Researcher: The target is an effector binding domain-containing protein from Wohlfahrtiimonas: MLQPILSLRTNNFSDPKIIKKVTDLWAKALKTLTDHHGSIYGVYHNYDSNYQGDYDLSISITTEQLQDNTITLGHNYREFPIALNQPSSIVEVWQNIWQMEKNGELDRQYDADYEEYRSDGKVSIFISLKS

The starting antibody Fv, numbered sequentially along each chain, is: VH: QVQLLESGAELARPGASVKLSCKASGYLLTLQAIQWVRQRPGQGLEWIGAILFRRGLTRYSQKFKGKATLTADTSSSTASMQLSSLASEDSAVYYCARPAFDFSYWGQGTSVTVSS VL: DIQMTQSPSSLSASLGGKVTITCKANQDIEGDLAWYQHKPGKGPRLLIYYGTDRASGISSRFSGSGSGRDYSFSISNLEPEDAATYYCLQYYEDALTFGGGTKLEIK

In silico complex, binder last:
């Protein structure tokens, strides 16, 4: 289960403030999490539709305690790791995910997807799948 | 503390392309987006565009659409700007900046000179 | 895009004096305005953000005011090191806009 620290709502295509909002969100969340030693998560959820629609972004950490806003993850995820020794980026991985979805190669559930930022510096994207 | 280190000066002929880089040192998670700004000789600061590292989202000034292409490599904490179809008016100092709400981190500037 | 009109384009002032620079936006920017100092050979230096707040380590000689569309920036007790070009920047939207700049000379 993931507990949001800070959240915002946005749209990748129609929000003229998305870069400012996302940047401010991460800055504030990381300031709050200065003593945190585990993974930090960027969670994409409460989708209006698909990746073209409105969604919530919640900077989150793991929790064992359920609260009203606790995010419950699905059970069928595909991991997309960011290669540490290759010229690649998280941006290219998201673009590949969207392309795979358009090609019918990825059947997304759109309940909650997340980026995991591990304390050892490794990063992965986890995409929720149907079935 | 975050520092932004830009690539070295570029000399180019008209019609060529150059790729400028901006490497962030420090905490990867604090680097969310990179802004690009230029200053032509005797002119003010002009915003070129921005890229959000984690989402690959870009925004461009209308003037620079088709001229500038922004990319980011999260694994190396490096943002890049490719300038294409260079002309003499593209001769300038190019800055990258961390776009945090305090805007307190700027690269040292990269000089690009386009001459025939 | 949001347009910023900065005035004056240049000015000259005496040591120990005070100067005021203005920026006007073509729409309400809700205080999302910064002031920068730029000297040749260095990156721009943030002085003021949110229209009024001094950045860390910035002297109280620098001040900002205004709201909505109209913003002012002042430097008091001018020192020789204040000779520079000053810019406003709106960051209300992702498409940023600088003012035209004000070149300050100290006489």
């Amino acid at each position: 289960m993931l507990q949001p620290i800070l959240s915002l709502r946005t749209n990748n295509f129609s929000d003229p403030k998305i870069i400012k909002k996302v940047t401010d969100l991460w800055a504030k969340a990381l300031k709050t999490l200065t003593d945190h030693h585990g993974s930090i998560y960027g969670v994409y959820h409460n989708y209006d539709s698909n990746y073209q629609g409105d969604y919530d972004l919640s900077i989150s950490i793991t929790t064992e305690q359920l609260q009203d806003n606790t995010i419950t993850l699905g059970h069928n995820y595909r991991e997309f790791p960011i290669a540490l020794n290759q010229p690649s980026s998280i941006v290219e991985v998201w673009q590949n995910i969207w392309q795979m979805e358009k090609n019918g190669e990825l059947d997304r559930q759109y309940d909650a997807d997340y980026e995991e930022y591990r304390s050892d510096g490794k990063v992965s994207i986890f995409i929720s799948l149907k079935s | 503390q975050v520092q932004l280190l830009e690539s070295g000066a570029e000399l180019a002929r008209p019609g060529a392309s150059v790729k400028l880089s901006c490497k962030a040192s420090g905490y990867l998670l604090t680097l969310q987006a990179i802004q690009w700004v230029r200053q032509r000789p005797g002119q003010g600061l002009e915003w070129i565009g921005a890229i959000l590292f984690r989402r690959g989202l870009t925004r461009y000034s209308q003037k620079f659409k088709g001229k500038a292409t922004l990319t980011a490599d999260t694994s190396s904490s490096t943002a890049s700007m490719q300038l294409s179809s260079l002309a003499s008016e593209d001769s300038a100092v190019y800055y990258c900046a961390r776009p945090a709400f305090d805007f307190s981190y700027w690269g040292q500037g990269t000089s690009v000179t386009v001459s025939s | 895009d949001i347009q910023m009109t900065q005035s004056p384009s240049s000015l000259s002032a005496s040591l120990g004096g005070k100067v005021t620079i203005t920026c006007k936006a073509n729409q309400d920017i809700e205080g999302d305005l910064a002031w920068y100092q730029h000297k040749p050979g260095k990156g721009p230096r943030l002085l003021i953000y949110y229209g009024t707040d001094r950045a860390s380590g910035i002297s109280s000689r620098f001040s900002g005011s205004g709201s909505g569309r109209d913003y002012s920036f002042s430097i008091s007790n001018l020192e020789p090191e204040d000779a520079a070009t000053y810019y406003c920047l709106q960051y209300y939207e992702d498409a940023l806009t600088f003012g035209g700049g004000t070149k300050l000379e100290i006489k």

Modeller: Every structure and outcome here is predicted, and none is measured.

Researcher: Does VH L28M/R54T/R55N impair binding?

Modeller: Yes, predicted binding is impaired. VH R54 lies against target W26 and I90 and hydrogen-bonds to Y117, while VH R55 rests on target Y44. Their shorter successors only graze the surface, as does VH M28. Lost reach may be the cost, though the replacements aren't separated.

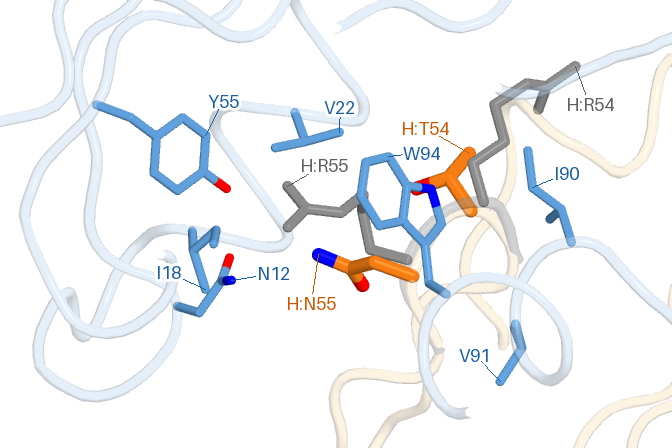
VH R54T/R55N near target V22, I90 and V91, with old side chains gray, new ones orange and target residues blue. Each close-up shows one of several predicted models, with close polar atoms joined by dashes; some don't hold up in repeat predictions, and the text doesn't count them.

Researcher: Is the VH I34M/R54V/F103E variant going to bind worse?

Modeller: No, about equally in the model. VH 34 and 103 make no lasting contact before or after. Valine gives up VH R54's hydrogen bond, while VH L31 gains packing on target W26 and Y117, perhaps compensating. The arginine seems dispensable in this setting.

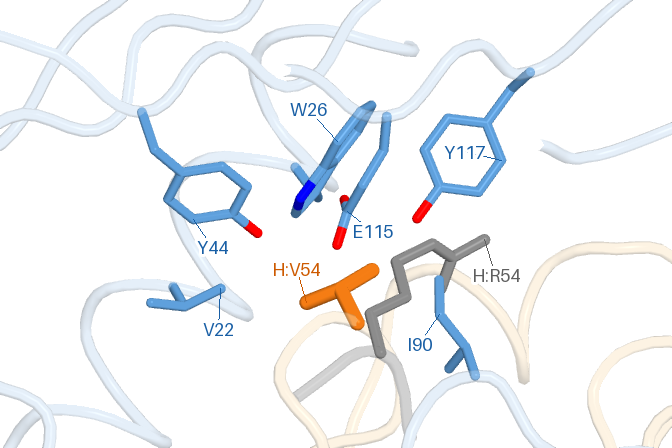
VH R54V with target W26, I90 and Y117.

Researcher: What happens if we go with VH A50I/P99N and VL E93L?

Modeller: Predicted binding gets weaker. VH I50 now packs against target I19, VL L93 meets target P16 and K17, and VH 99 still just brushes target T23. However, VH L29 and Q32 lose packing, which may outweigh the gains.

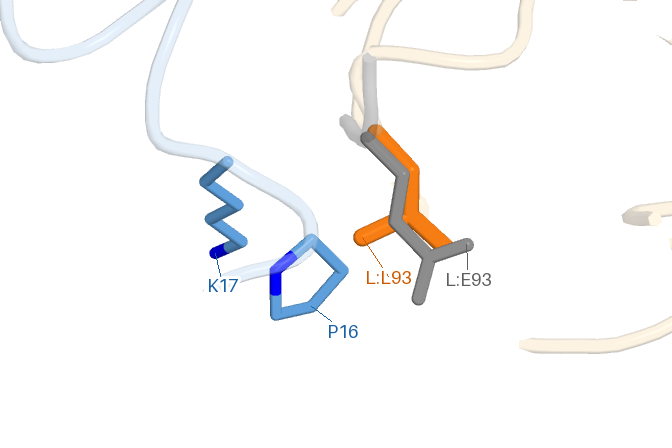
VL E93L beside target P16 and K17.

Researcher: Does VL D94W render the binder less effective?

Modeller: Yes, far less effective, by prediction. VL D94 hydrogen-bonds to the target backbone at P16 and I18 through K20. Aspartate suits the start of a helix, where backbone amides are exposed, and bulky tryptophan probably cannot substitute. No reliable pose emerges for the variant.

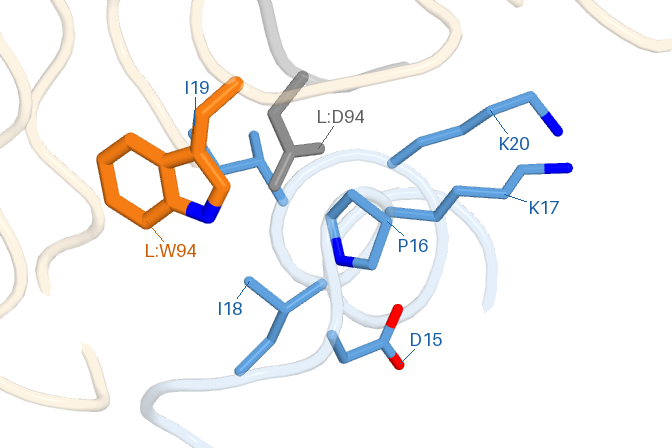
VL D94W and target residues D15 through K20.

Researcher: What does VH R55N alone do to affinity?

Modeller: It lowers predicted affinity. Arginine's packing on target Y44 disappears, and asparagine only skims target N12, V91 and W98. The binder shifts, gaining a hydrogen bond from VH R54 to target Y44 but losing VH L29 and Q32 contacts. The long side chain may support the starting pose.

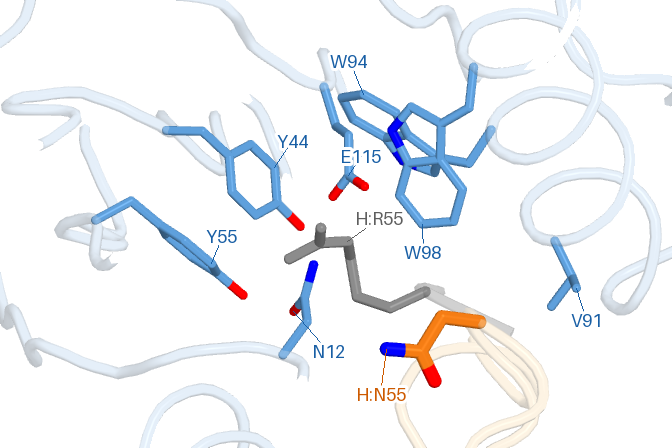
VH R55N among target N12, Y44 and V91.

Researcher: Should VH A50M be considered a downgrade from the running best?

Modeller: Yes, a large predicted downgrade. The alanine sits just within reach of target I19, and with methionine the complex cannot be placed confidently. Space may be limited, although isoleucine did pack there earlier.

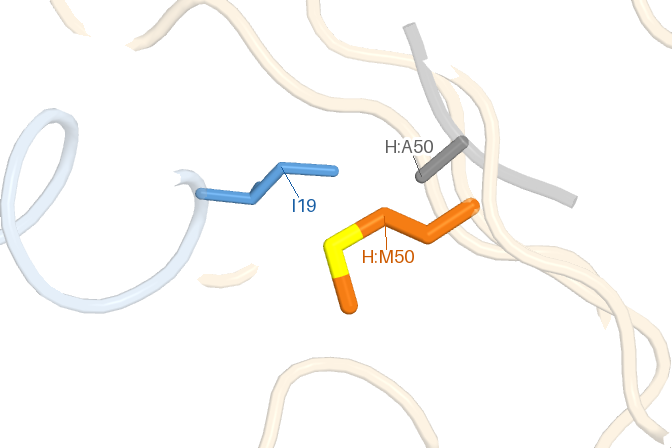
VH A50M next to target I19.

Researcher: Does VH P99G impair binding?

Modeller: Yes, in the prediction. Both residues merely brush target T23, so direct contacts explain little. Glycine may loosen CDR-H3, and VH L29 and Q32 again lose packing.

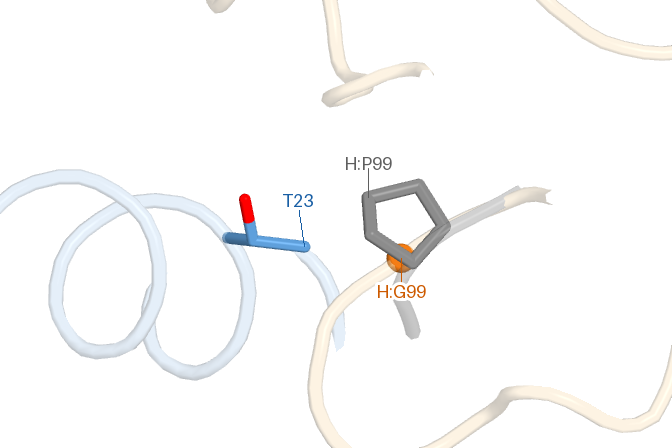
VH P99G near target T23.

Researcher: Is VH P99L with VL Y91T/E93N going to bind worse?

Modeller: No, it is predicted to bind better and becomes the running best. VL 91 goes from grazing target K20 to a backbone hydrogen bond with it. VL 93 stays peripheral, and VH L99 has no stable contact. As the pose shifts, VH L28 takes over target L30 from VH L29, and VH L31 settles on target W26 and Y117. No single replacement can take the credit.

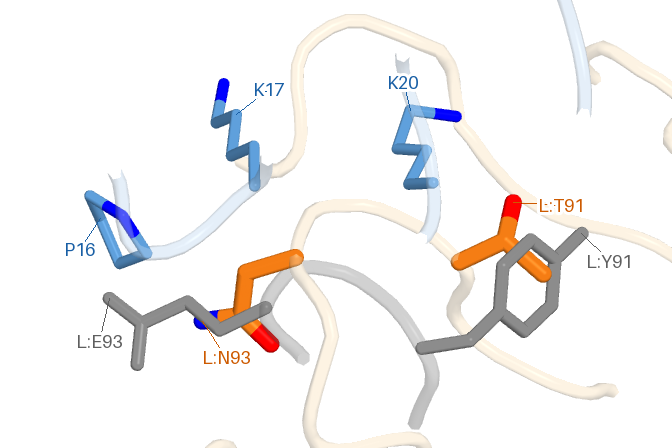
VL Y91T/E93N with target P16, K17 and K20.

Researcher: What happens if we add VH L31W?

Modeller: Predicted binding improves, and this candidate is carried forward. Leucine contacts target W26 and Y117, whereas tryptophan spans target V22, W26 and L57. VH L28 also gains target W26 and Y117. The broad ring plausibly fills this hydrophobic patch more fully.

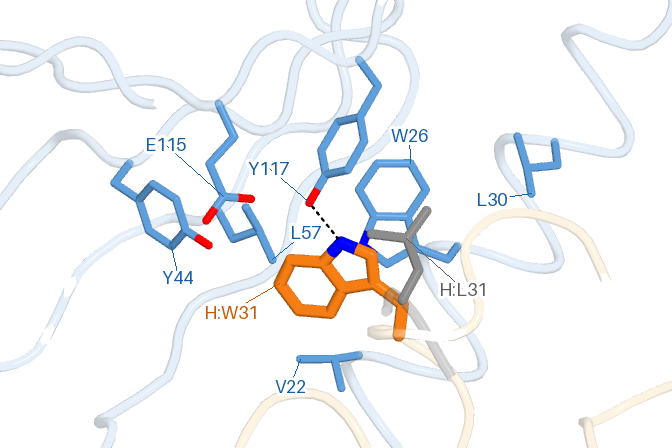
VH L31W with target V22, W26 and L57.

Researcher: Does VH R55M with VL T91E/Y92D render the binder less effective?

Modeller: No, it is predicted to be equally effective, so the running best stays. Methionine keeps VH 55 against target N12 and adds I18. VL D92 swaps packing on target K17 for a salt bridge, but VL 91 loses its hydrogen bond to target K20. These changes may cancel.

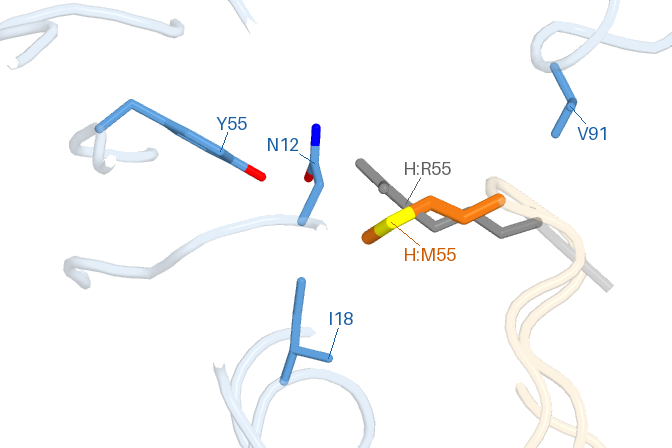
VH R55M near target N12 and I18.

Researcher: What do VH L57P/R59M and VL N93L do to affinity?

Modeller: They lower predicted affinity sharply. Proline loosens VH 57's hold on target I19, and methionine cannot reproduce VH R59's hydrogen bond to the target D15 backbone. VL 93 still contacts target K17, but VH L28 loses its hydrophobic packing. Any of these losses could contribute.

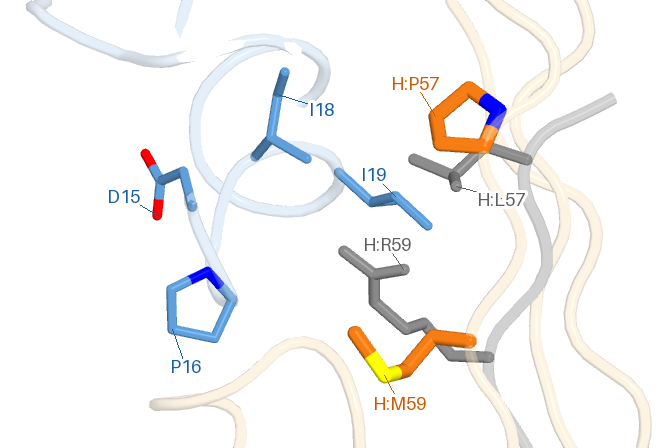
VH L57P/R59M beside target D15, P16 and I19.

Researcher: Is VH T30Q/R55N with VL N93S a downgrade?

Modeller: No, a predicted upgrade, and the new running best. Glutamine keeps VH 30 on target I90, reaches P87 and hydrogen-bonds to Y117. VH 55 lets go of target N12 and VL 93 of target K17, while VL Y92 gains a backbone hydrogen bond to that lysine. Glutamine's reach is an appealing explanation, but it isn't isolated. VH R55N, unfavorable alone earlier, is at least tolerated here.

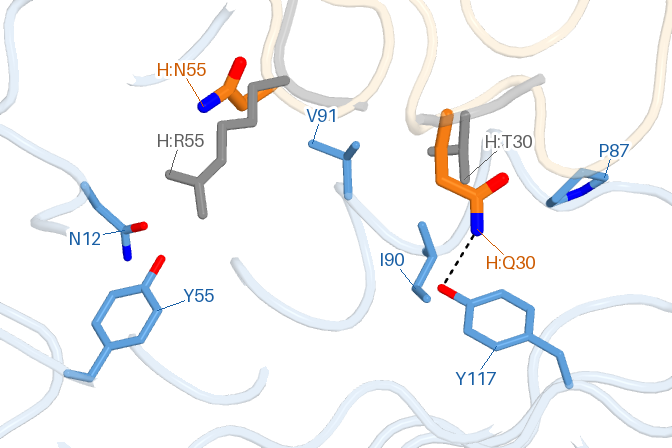
VH T30Q/R55N with target P87, I90, V91 and Y117.

Researcher: Does VH W31P/L57I with VL S93N impair binding?

Modeller: Yes, severely, according to the model. VH W31 covers target V22, W26 and L57 and by now hydrogen-bonds to Y117; proline keeps only W26. VH Y27 and L28 lose packing too. VH I57 retains target I19 and adds I18, and VL N93 makes only glancing contact, so the missing tryptophan is the likeliest cause.

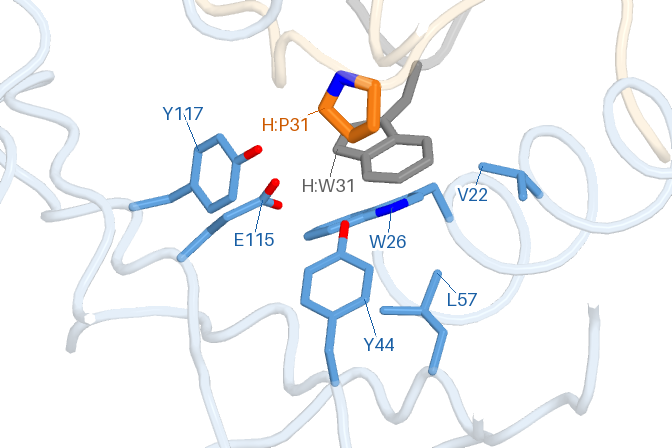
VH W31P with target V22, W26, L57 and Y117.

Researcher: Is VH F53P/R54T/A100T going to bind worse?

Modeller: Yes, much worse, as predicted. In this pose VH R54 hydrogen-bonds to target Y44, packs on V91 and forms a salt bridge with E115. Threonine is too short and lacks the charge. VH 53 only brushes the target either way, though proline could distort the loop, and VH 100 moves from target T23 to A27. The arginine probably matters more now than at the start.

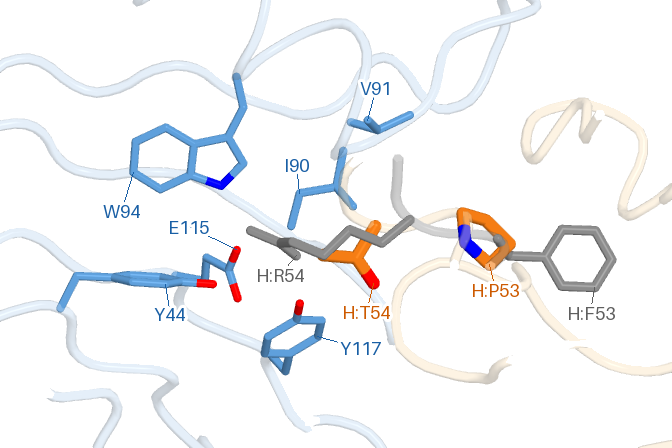
VH F53P/R54T near target Y44, V91 and E115.

Researcher: Which design is best overall?

Modeller: The one carrying VH T30Q/L31W/R55N/P99L and VL Y91T/E93S. It has a confidently modelled interface and is predicted to bind far better than the start.

Its sequence is: VH: QVQLLESGAELARPGASVKLSCKASGYLLQWQAIQWVRQRPGQGLEWIGAILFRNGLTRYSQKFKGKATLTADTSSSTASMQLSSLASEDSAVYYCARLAFDFSYWGQGTSVTVSS VL: DIQMTQSPSSLSASLGGKVTITCKANQDIEGDLAWYQHKPGKGPRLLIYYGTDRASGISSRFSGSGSGRDYSFSISNLEPEDAATYYCLQTYSDALTFGGGTKLEIK

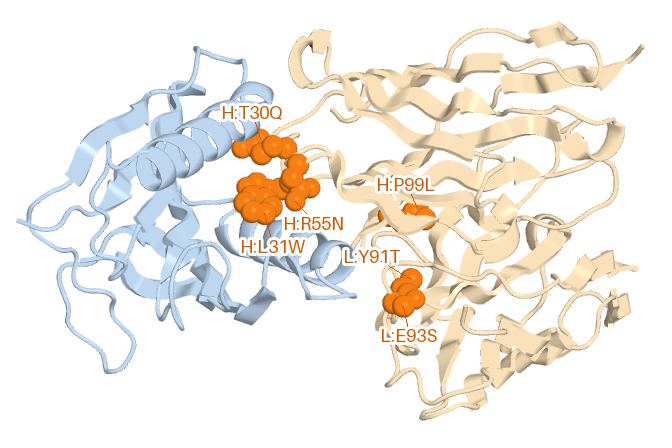
The final complex, with the target pale blue, the binder pale orange and side chains that differ from the start as orange spheres.

Researcher: What does this target want from a binder?

Modeller: The predictions favor hydrophobic cover for target V22, W26, L30 and L57, supplied by tryptophan at VH 31 with VH Y27 and L28 alongside. They also favor leucines at VH 52 and 57 against target I19.

Around that core, the favored design has long polar side chains: VH Q30 reaching target Y117, VH R54 pairing with target E115, and VH R59 bonding to the target D15 backbone. VL D94 holds the start of the target helix, and VL 91 and 92 use their backbones to meet target K20 and K17. Further along that helix, VH F101 packs on target D24 and A27, while VH D102 and VL D32 pair with target K31 and K20, though those binder positions are never varied.

The predictions argue against tryptophan at VL 94, methionine at VH 50 and glycine at VH 99. Proline at VH 31, 53 or 57 also looks risky, although each appears only alongside other replacements.